User: The target is a macro domain-containing protein from Caudoviricetes.

Target sequence: MLEARGNMLEMECDALCITTNGFVKSNGASVMGAGIAKQMRVTILGLDKILGQKIAREGNNVHFLLNYNNIGIVSFPVKPITEISNGENFVKHKFFPIGTTVPGWACKANIDLIVRSCQQLVALANQYGWQRVLLPRPGCGAGELNWGHVKKVIEPLLDDRFIVCTY

Starting binder: GAEELYRELERIIKKYAKELSIEDFINMLEFFLDEARAGKITARQLREYIRAIIKFYRKYDTEVYRRIFRELLRLAEKYRGV

Folding the sequences together gives this model.
């Protein structure tokens, strides 16, 4: 696993991962409201519908979504579909009364899901023959996880094809 | 009744759908409306949750928030017995 500083949207790669959650709205769209997910939703018209359809049909998994300018756009789950509120398991800019359902876009990121997503990403990269795959620090922005902790867990899962980017 | 509450809430959500400064708040309203329409929460719970999230978001105090809060509170009061 390698690390780089820079705007990952300006870096050369075979595939670019966007960190995602598993919640699908009643209209079939995913919620891509922050970070790289929001930037890509604004850049690629209908990306939220494509992701929502993949999740509804195939689950909250790593998915190849589409090619954009010869780059594979890949969803990388860091948040679940839903949780039940305990008053603390949602991110700081949101509020869900205790006992209500917390949609995945409002949850804190889940380290076990990130581990599973790393394993799925490696398998997908092998399938597509990708040699240079970019991802943000998974779950460490809007997901509120500590990078030092996440790095310790994911570094042994990712070989040097995978470049974790931060500004 | 409950269906009229849901239709009026949806109209308010759509009215503010392009206000990017409150996108997070709109997403929460839409989520709770969908839960109510699916029967996962009651109309009374929906009104209670609207009041709870308004209380939380008042700390951001913008003209857009003040406008939608006024509409939502009038709606919740209009349907108080539902």

All structures and outcomes here are computed predictions, untested by experiment. What does E30R+F32R do to the binder?

Advisor: It is expected to hurt badly. F32 packs against target F96 and T100, whereas arginine only hydrogen-bonds to T100, and binder Y49 loses its T100 contact. Position 30 makes no steady contact either way, so lost aromatic packing is the likelier cause.

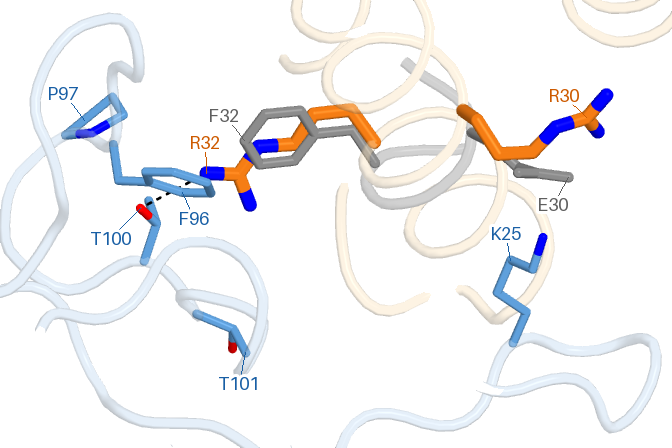
E30R+F32R near target K25, F96, P97, T100 and T101, with old side chains gray, new ones orange and target residues blue. Only one of the repeated predictions is pictured each time, with dashes for its possible hydrogen bonds; the description keeps to bonds found in a majority of the models.

User: What about F32L+Y49F?

Advisor: This variant is expected to hurt. The smaller leucine loses F32's contacts with target F96 and T100, while F49 keeps T100 and adds P97. Leucine may lack the reach, though Y49's missing hydroxyl could also matter.

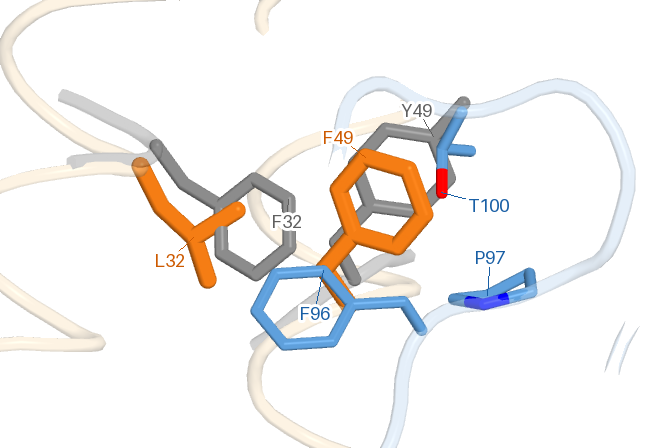
F32L+Y49F beside target F96, P97 and T100.

User: And E35K+Y60W?

Advisor: The pair is expected to hurt considerably. Position 35 only grazes target T101 with either charge, and tryptophan packs against target H93, which Y60 hardly reaches. These contacts do not explain the decline.

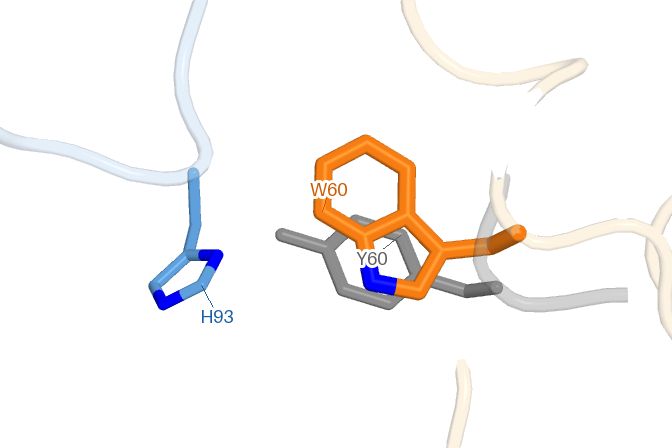
Y60W beside target H93.

User: How does M28K+I53M fare?

Advisor: It is expected to hurt severely. M28 lies against target K94 and F96, and I53 against target F95, but the variant cannot be placed reliably. A positive charge beside K94 and an aromatic ring may be unwelcome.

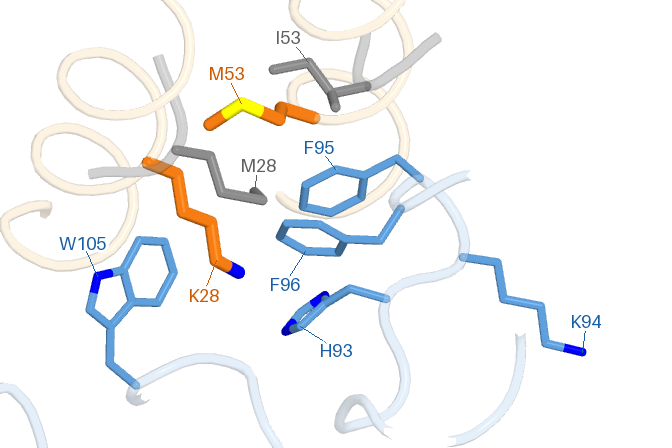
M28K+I53M near target K94, F95, F96 and W105.

User: What happens with L20E+F56P?

Advisor: This is expected to help, and it becomes the template for further mutations. In helix 3, proline trades F56's packing on target F95 for H93, and binder A52 now meets F95. Removing the bulky ring may let the helix settle differently, despite some lost contacts at binder D24, F32 and Y57. Loop position 20 has no steady target contact, but could still contribute.

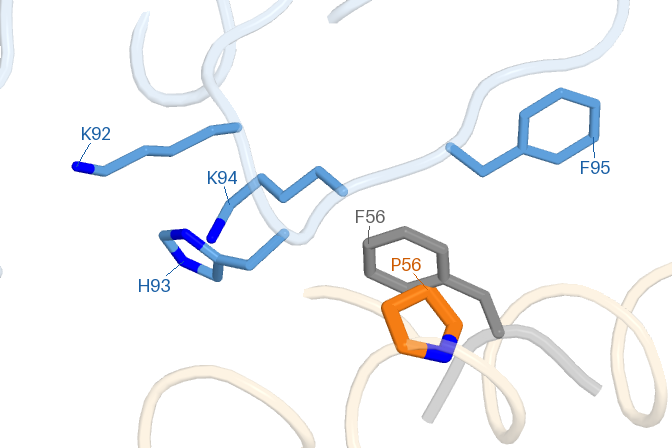
F56P near target H93, K94 and F95.

User: What does F31R+Y49F do?

Advisor: It is expected to hurt greatly. F31, in helix 2, nestles among target F23, F96, T101, P103 and W105, while Y49 rests on target P97 and T100. No dependable binding arrangement emerges afterward, probably because arginine suits F31's largely nonpolar pocket poorly.

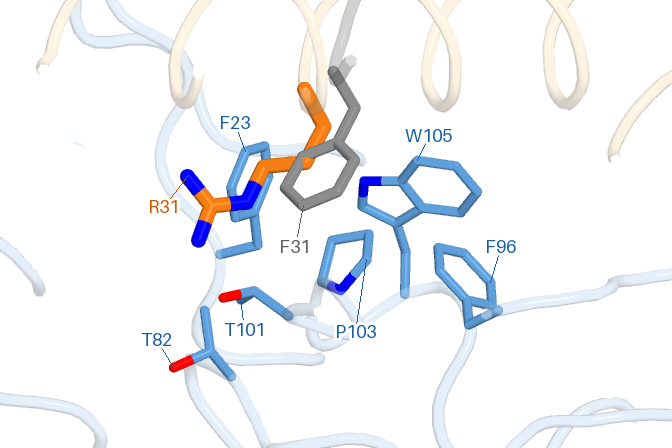
F31R among target F23, F96, T101, P103 and W105.

User: And F31Y+Y49F?

Advisor: This too is expected to hurt greatly. Y31 keeps most of the packing and hydrogen-bonds to the backbone of target T101, while F49 retains target P97 and T100. Burying the new hydroxyl may cost more than its bond repays, but the mutations' effects cannot be separated.

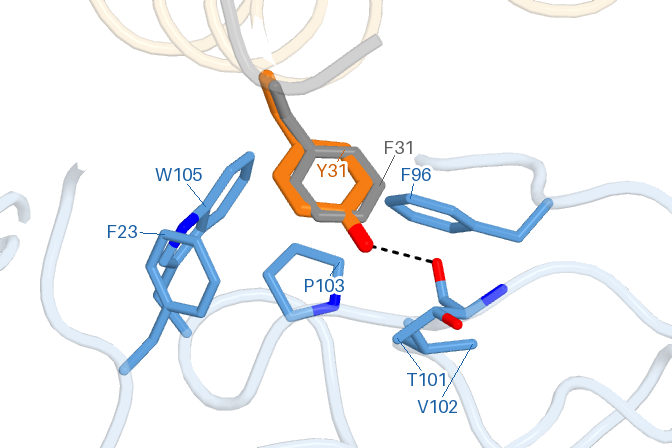
F31Y among target F23, F96, T101, P103 and W105.

User: How about I12L+Y60F?

Advisor: The variant is expected to help and becomes the template. F60 packs against target H93, where Y60 has no steady contact, perhaps because a less polar ring settles there more easily. Position 12, in helix 1, stays off the interface but might act through the binder's fold.

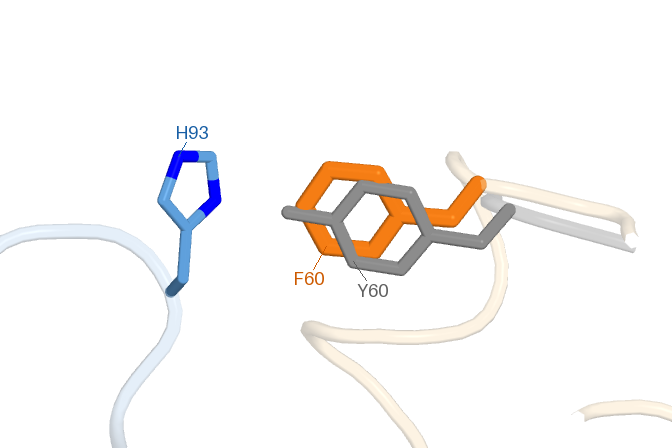
Y60F beside target H93.

User: What comes of P56K+F60Y?

Advisor: It is expected to hurt markedly. K56 still packs on target H93, but Y60 replaces packing there with a hydrogen bond. Binder Y57 also loses its packing on H93, and F32 on target P97. Nonpolar contact may serve better at these mutated positions.

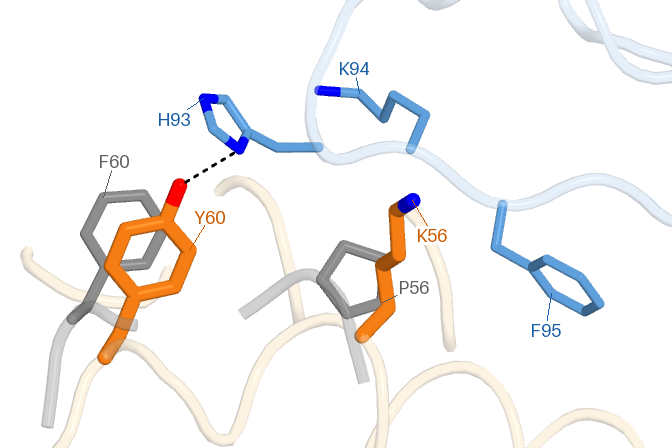
P56K+F60Y near target H93, K94 and F95.

User: And M28Q+A52K?

Advisor: These mutations are expected to hurt. Glutamine hydrogen-bonds to the backbone of target F95 but loses methionine's contact with W105. K52, like alanine, packs on F95, while neighboring contacts shift. Both put polar groups against an aromatic surface, a plausible cost.

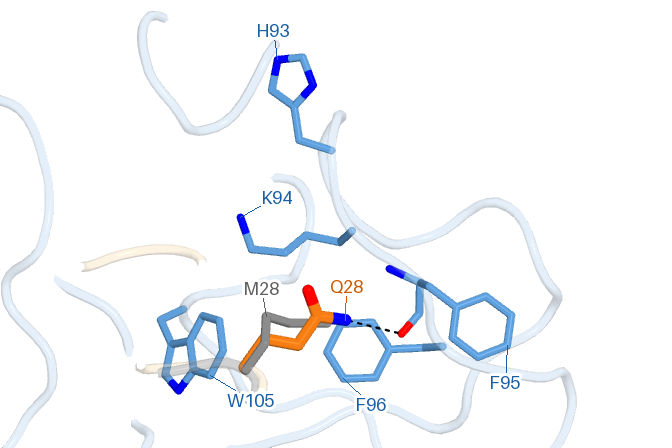
M28Q near target K94, F95, F96 and W105.

User: What about M28Q+Y49F?

Advisor: That combination is expected to hurt badly. Q28 again bonds to the backbone of target F95, this time losing F96. F49 keeps tyrosine's contacts, and binder F32 loses target P97. Glutamine seems to cover this patch less well than methionine, though Y49F may share the blame.

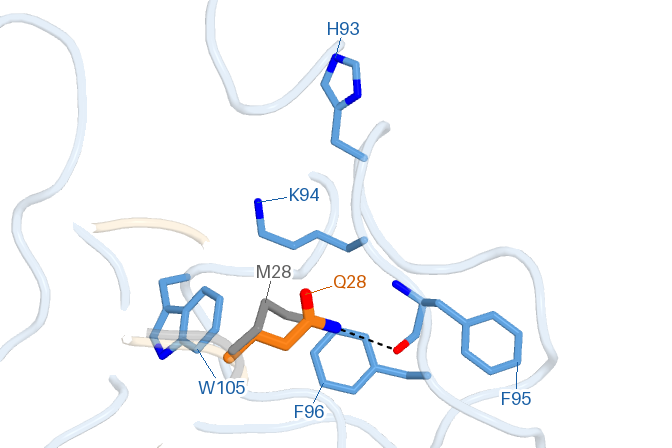
M28Q beside target K94, F95, F96 and W105.

User: What does D24Q do alone?

Advisor: It is expected to hurt. D24's salt bridge to target K94 gives way to hydrogen bonds with K94 and the backbone of target G33. Neutral bonds apparently do not make up for the charge pair.

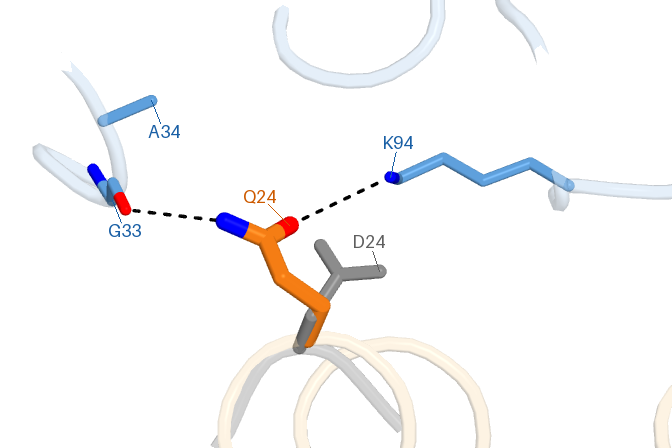
D24Q near target G33, A34 and K94.

User: And A52G?

Advisor: This mutation is expected to help and joins the template. Glycine only brushes target F95, where alanine packs, but binder M28, Y49 and I53 all gain contact with that ring. Removing the methyl seems to make room for them, outweighing F31's lost contact with target W105 and F32's with P97.

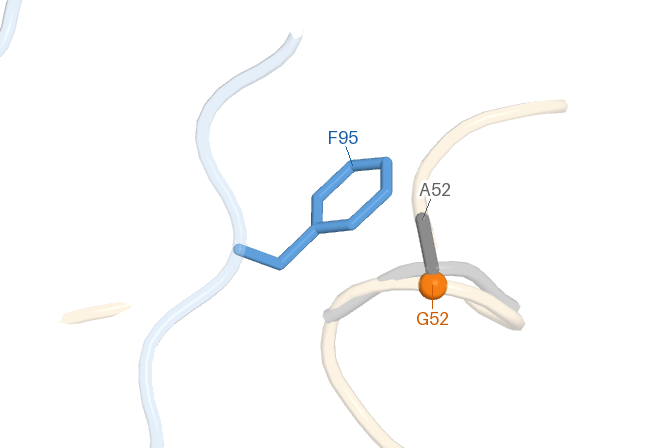
A52G beside target F95.

User: How does Y49H+K59Q fare?

Advisor: It is expected to hurt. Y49 spans target F95, P97 and T100, whereas the smaller histidine reaches only F95. Q59 keeps a hydrogen bond to target H93 but lacks lysine's packing there. Either loss could matter.

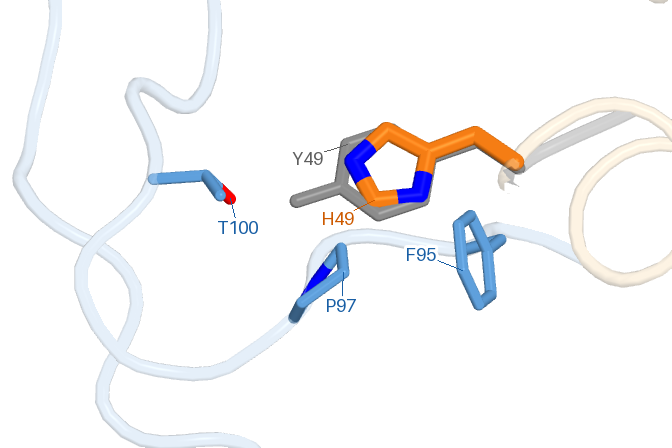
Y49H near target F95, P97 and T100.

User: What about E23W+F31V?

Advisor: Together they are expected to hurt severely. Tryptophan exchanges E23's salt bridges to target K38 and R41 for packing on target V31, M32, G33 and R41. The binder's new valine touches target W105 but loses F96 and T101, and binder M28 loses target K94. Lost charge pairing and an underfilled pocket are both plausible causes.

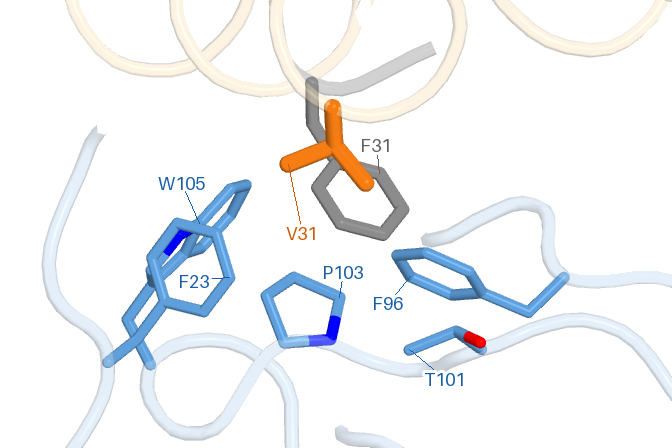
F31V among target F23, F96, T101, P103 and W105.

User: And Y49A+K59M?

Advisor: This variant is expected to hurt a great deal. Alanine gives up Y49's packing on target F95, P97 and T100, and binder M28 also loses F95. M59 packs on target H93 without lysine's hydrogen bond. The missing ring and bond may both contribute.

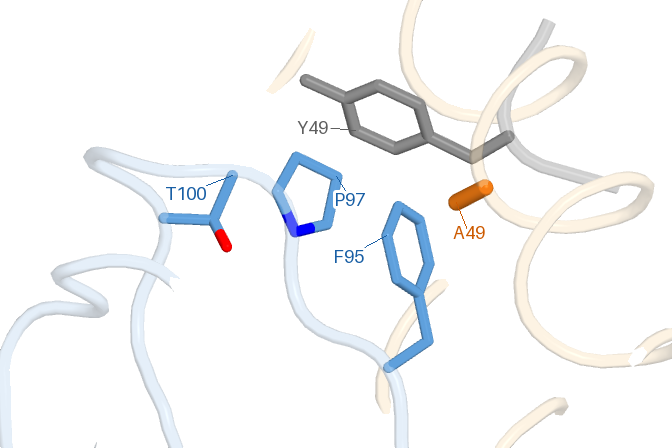
Y49A near target F95, P97 and T100.

User: What happens with Y49W+K59Q?

Advisor: It is expected to make little difference, so the template stays. Tryptophan covers target F95, P97 and T100 as tyrosine does, and Q59 hydrogen-bonds to target H93. Since Y49H+K59Q differs only at 49, the comparison favors a large ring there, probably for its reach.

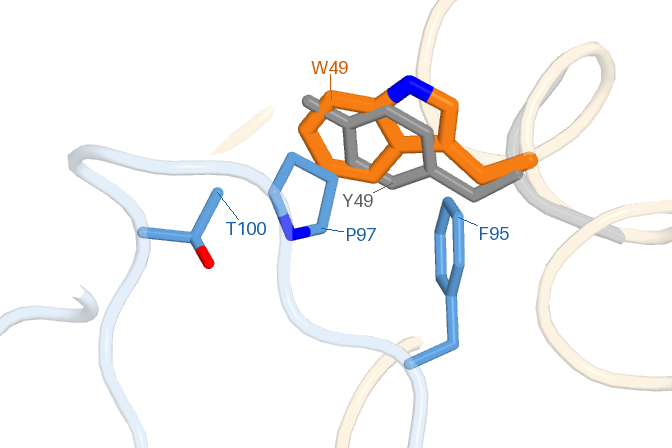
Y49W near target F95, P97 and T100.

User: How about M28R+F31D?

Advisor: It is expected to hurt heavily. M28 packs on target K94, F95, F96 and W105, and F31 on target F23, F96, T101 and P103. With both charged, the binder's placement becomes uncertain, likely because burying charges on this surface is costly.

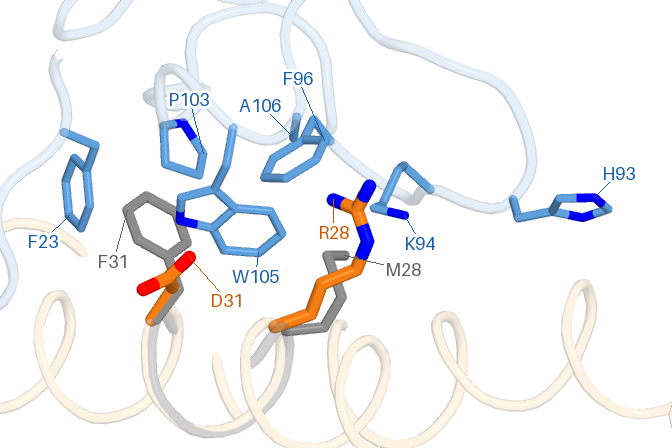
M28R+F31D laid onto the template's pose, near target F23, K94, F96, P103 and W105.

User: Which design is best overall, and what does this target want?

Advisor: The best carries I12L+L20E+A52G+F56P+Y60F. It is predicted to be far better than the start, with a confidently modelled interface.

Its sequence: GAEELYRELERLIKKYAKEESIEDFINMLEFFLDEARAGKITARQLREYIRGIIKPYRKFDTEVYRRIFRELLRLAEKYRGV

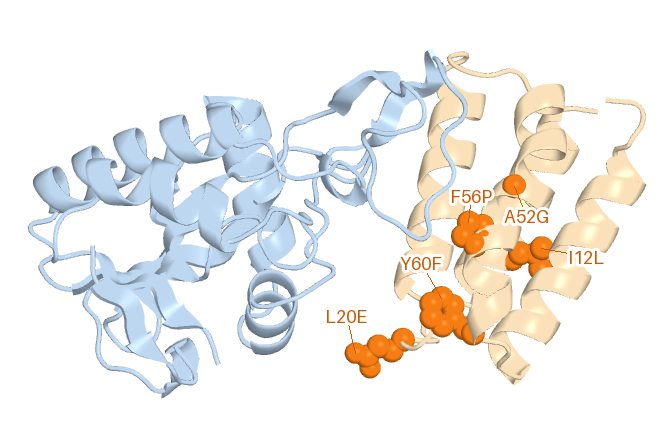
The final complex, with the target pale blue, the binder pale orange and side chains that differ from the start as orange spheres.

The predictions favor a nonpolar center on binder helix 2: F31 among target F23, F96, T101 and P103, M28 across target K94, F95, F96 and W105, and F32 against F96. Acidic residues flank it, with binder D24 pairing with target K94, E23 with K38 and R41, and E30 with K25, though only D24 is varied alone.

On helix 3, they favor a large aromatic at 49 spanning target F95, P97 and T100, and glycine at 52, which appears to let binder I53 and its neighbors reach F95. Binder P56 packs on target H93, while Y57 and K59 hydrogen-bond to it. F60 is retained, although its H93 contact does not persist in the final model.

They disfavor charged or more polar side chains at 28, 31 and 32, smaller ones at 31, 32 and 49, and removal of D24's charge. Most of that evidence comes from paired mutations, but a new hydrogen bond repeatedly fails to compensate for lost packing or a lost salt bridge.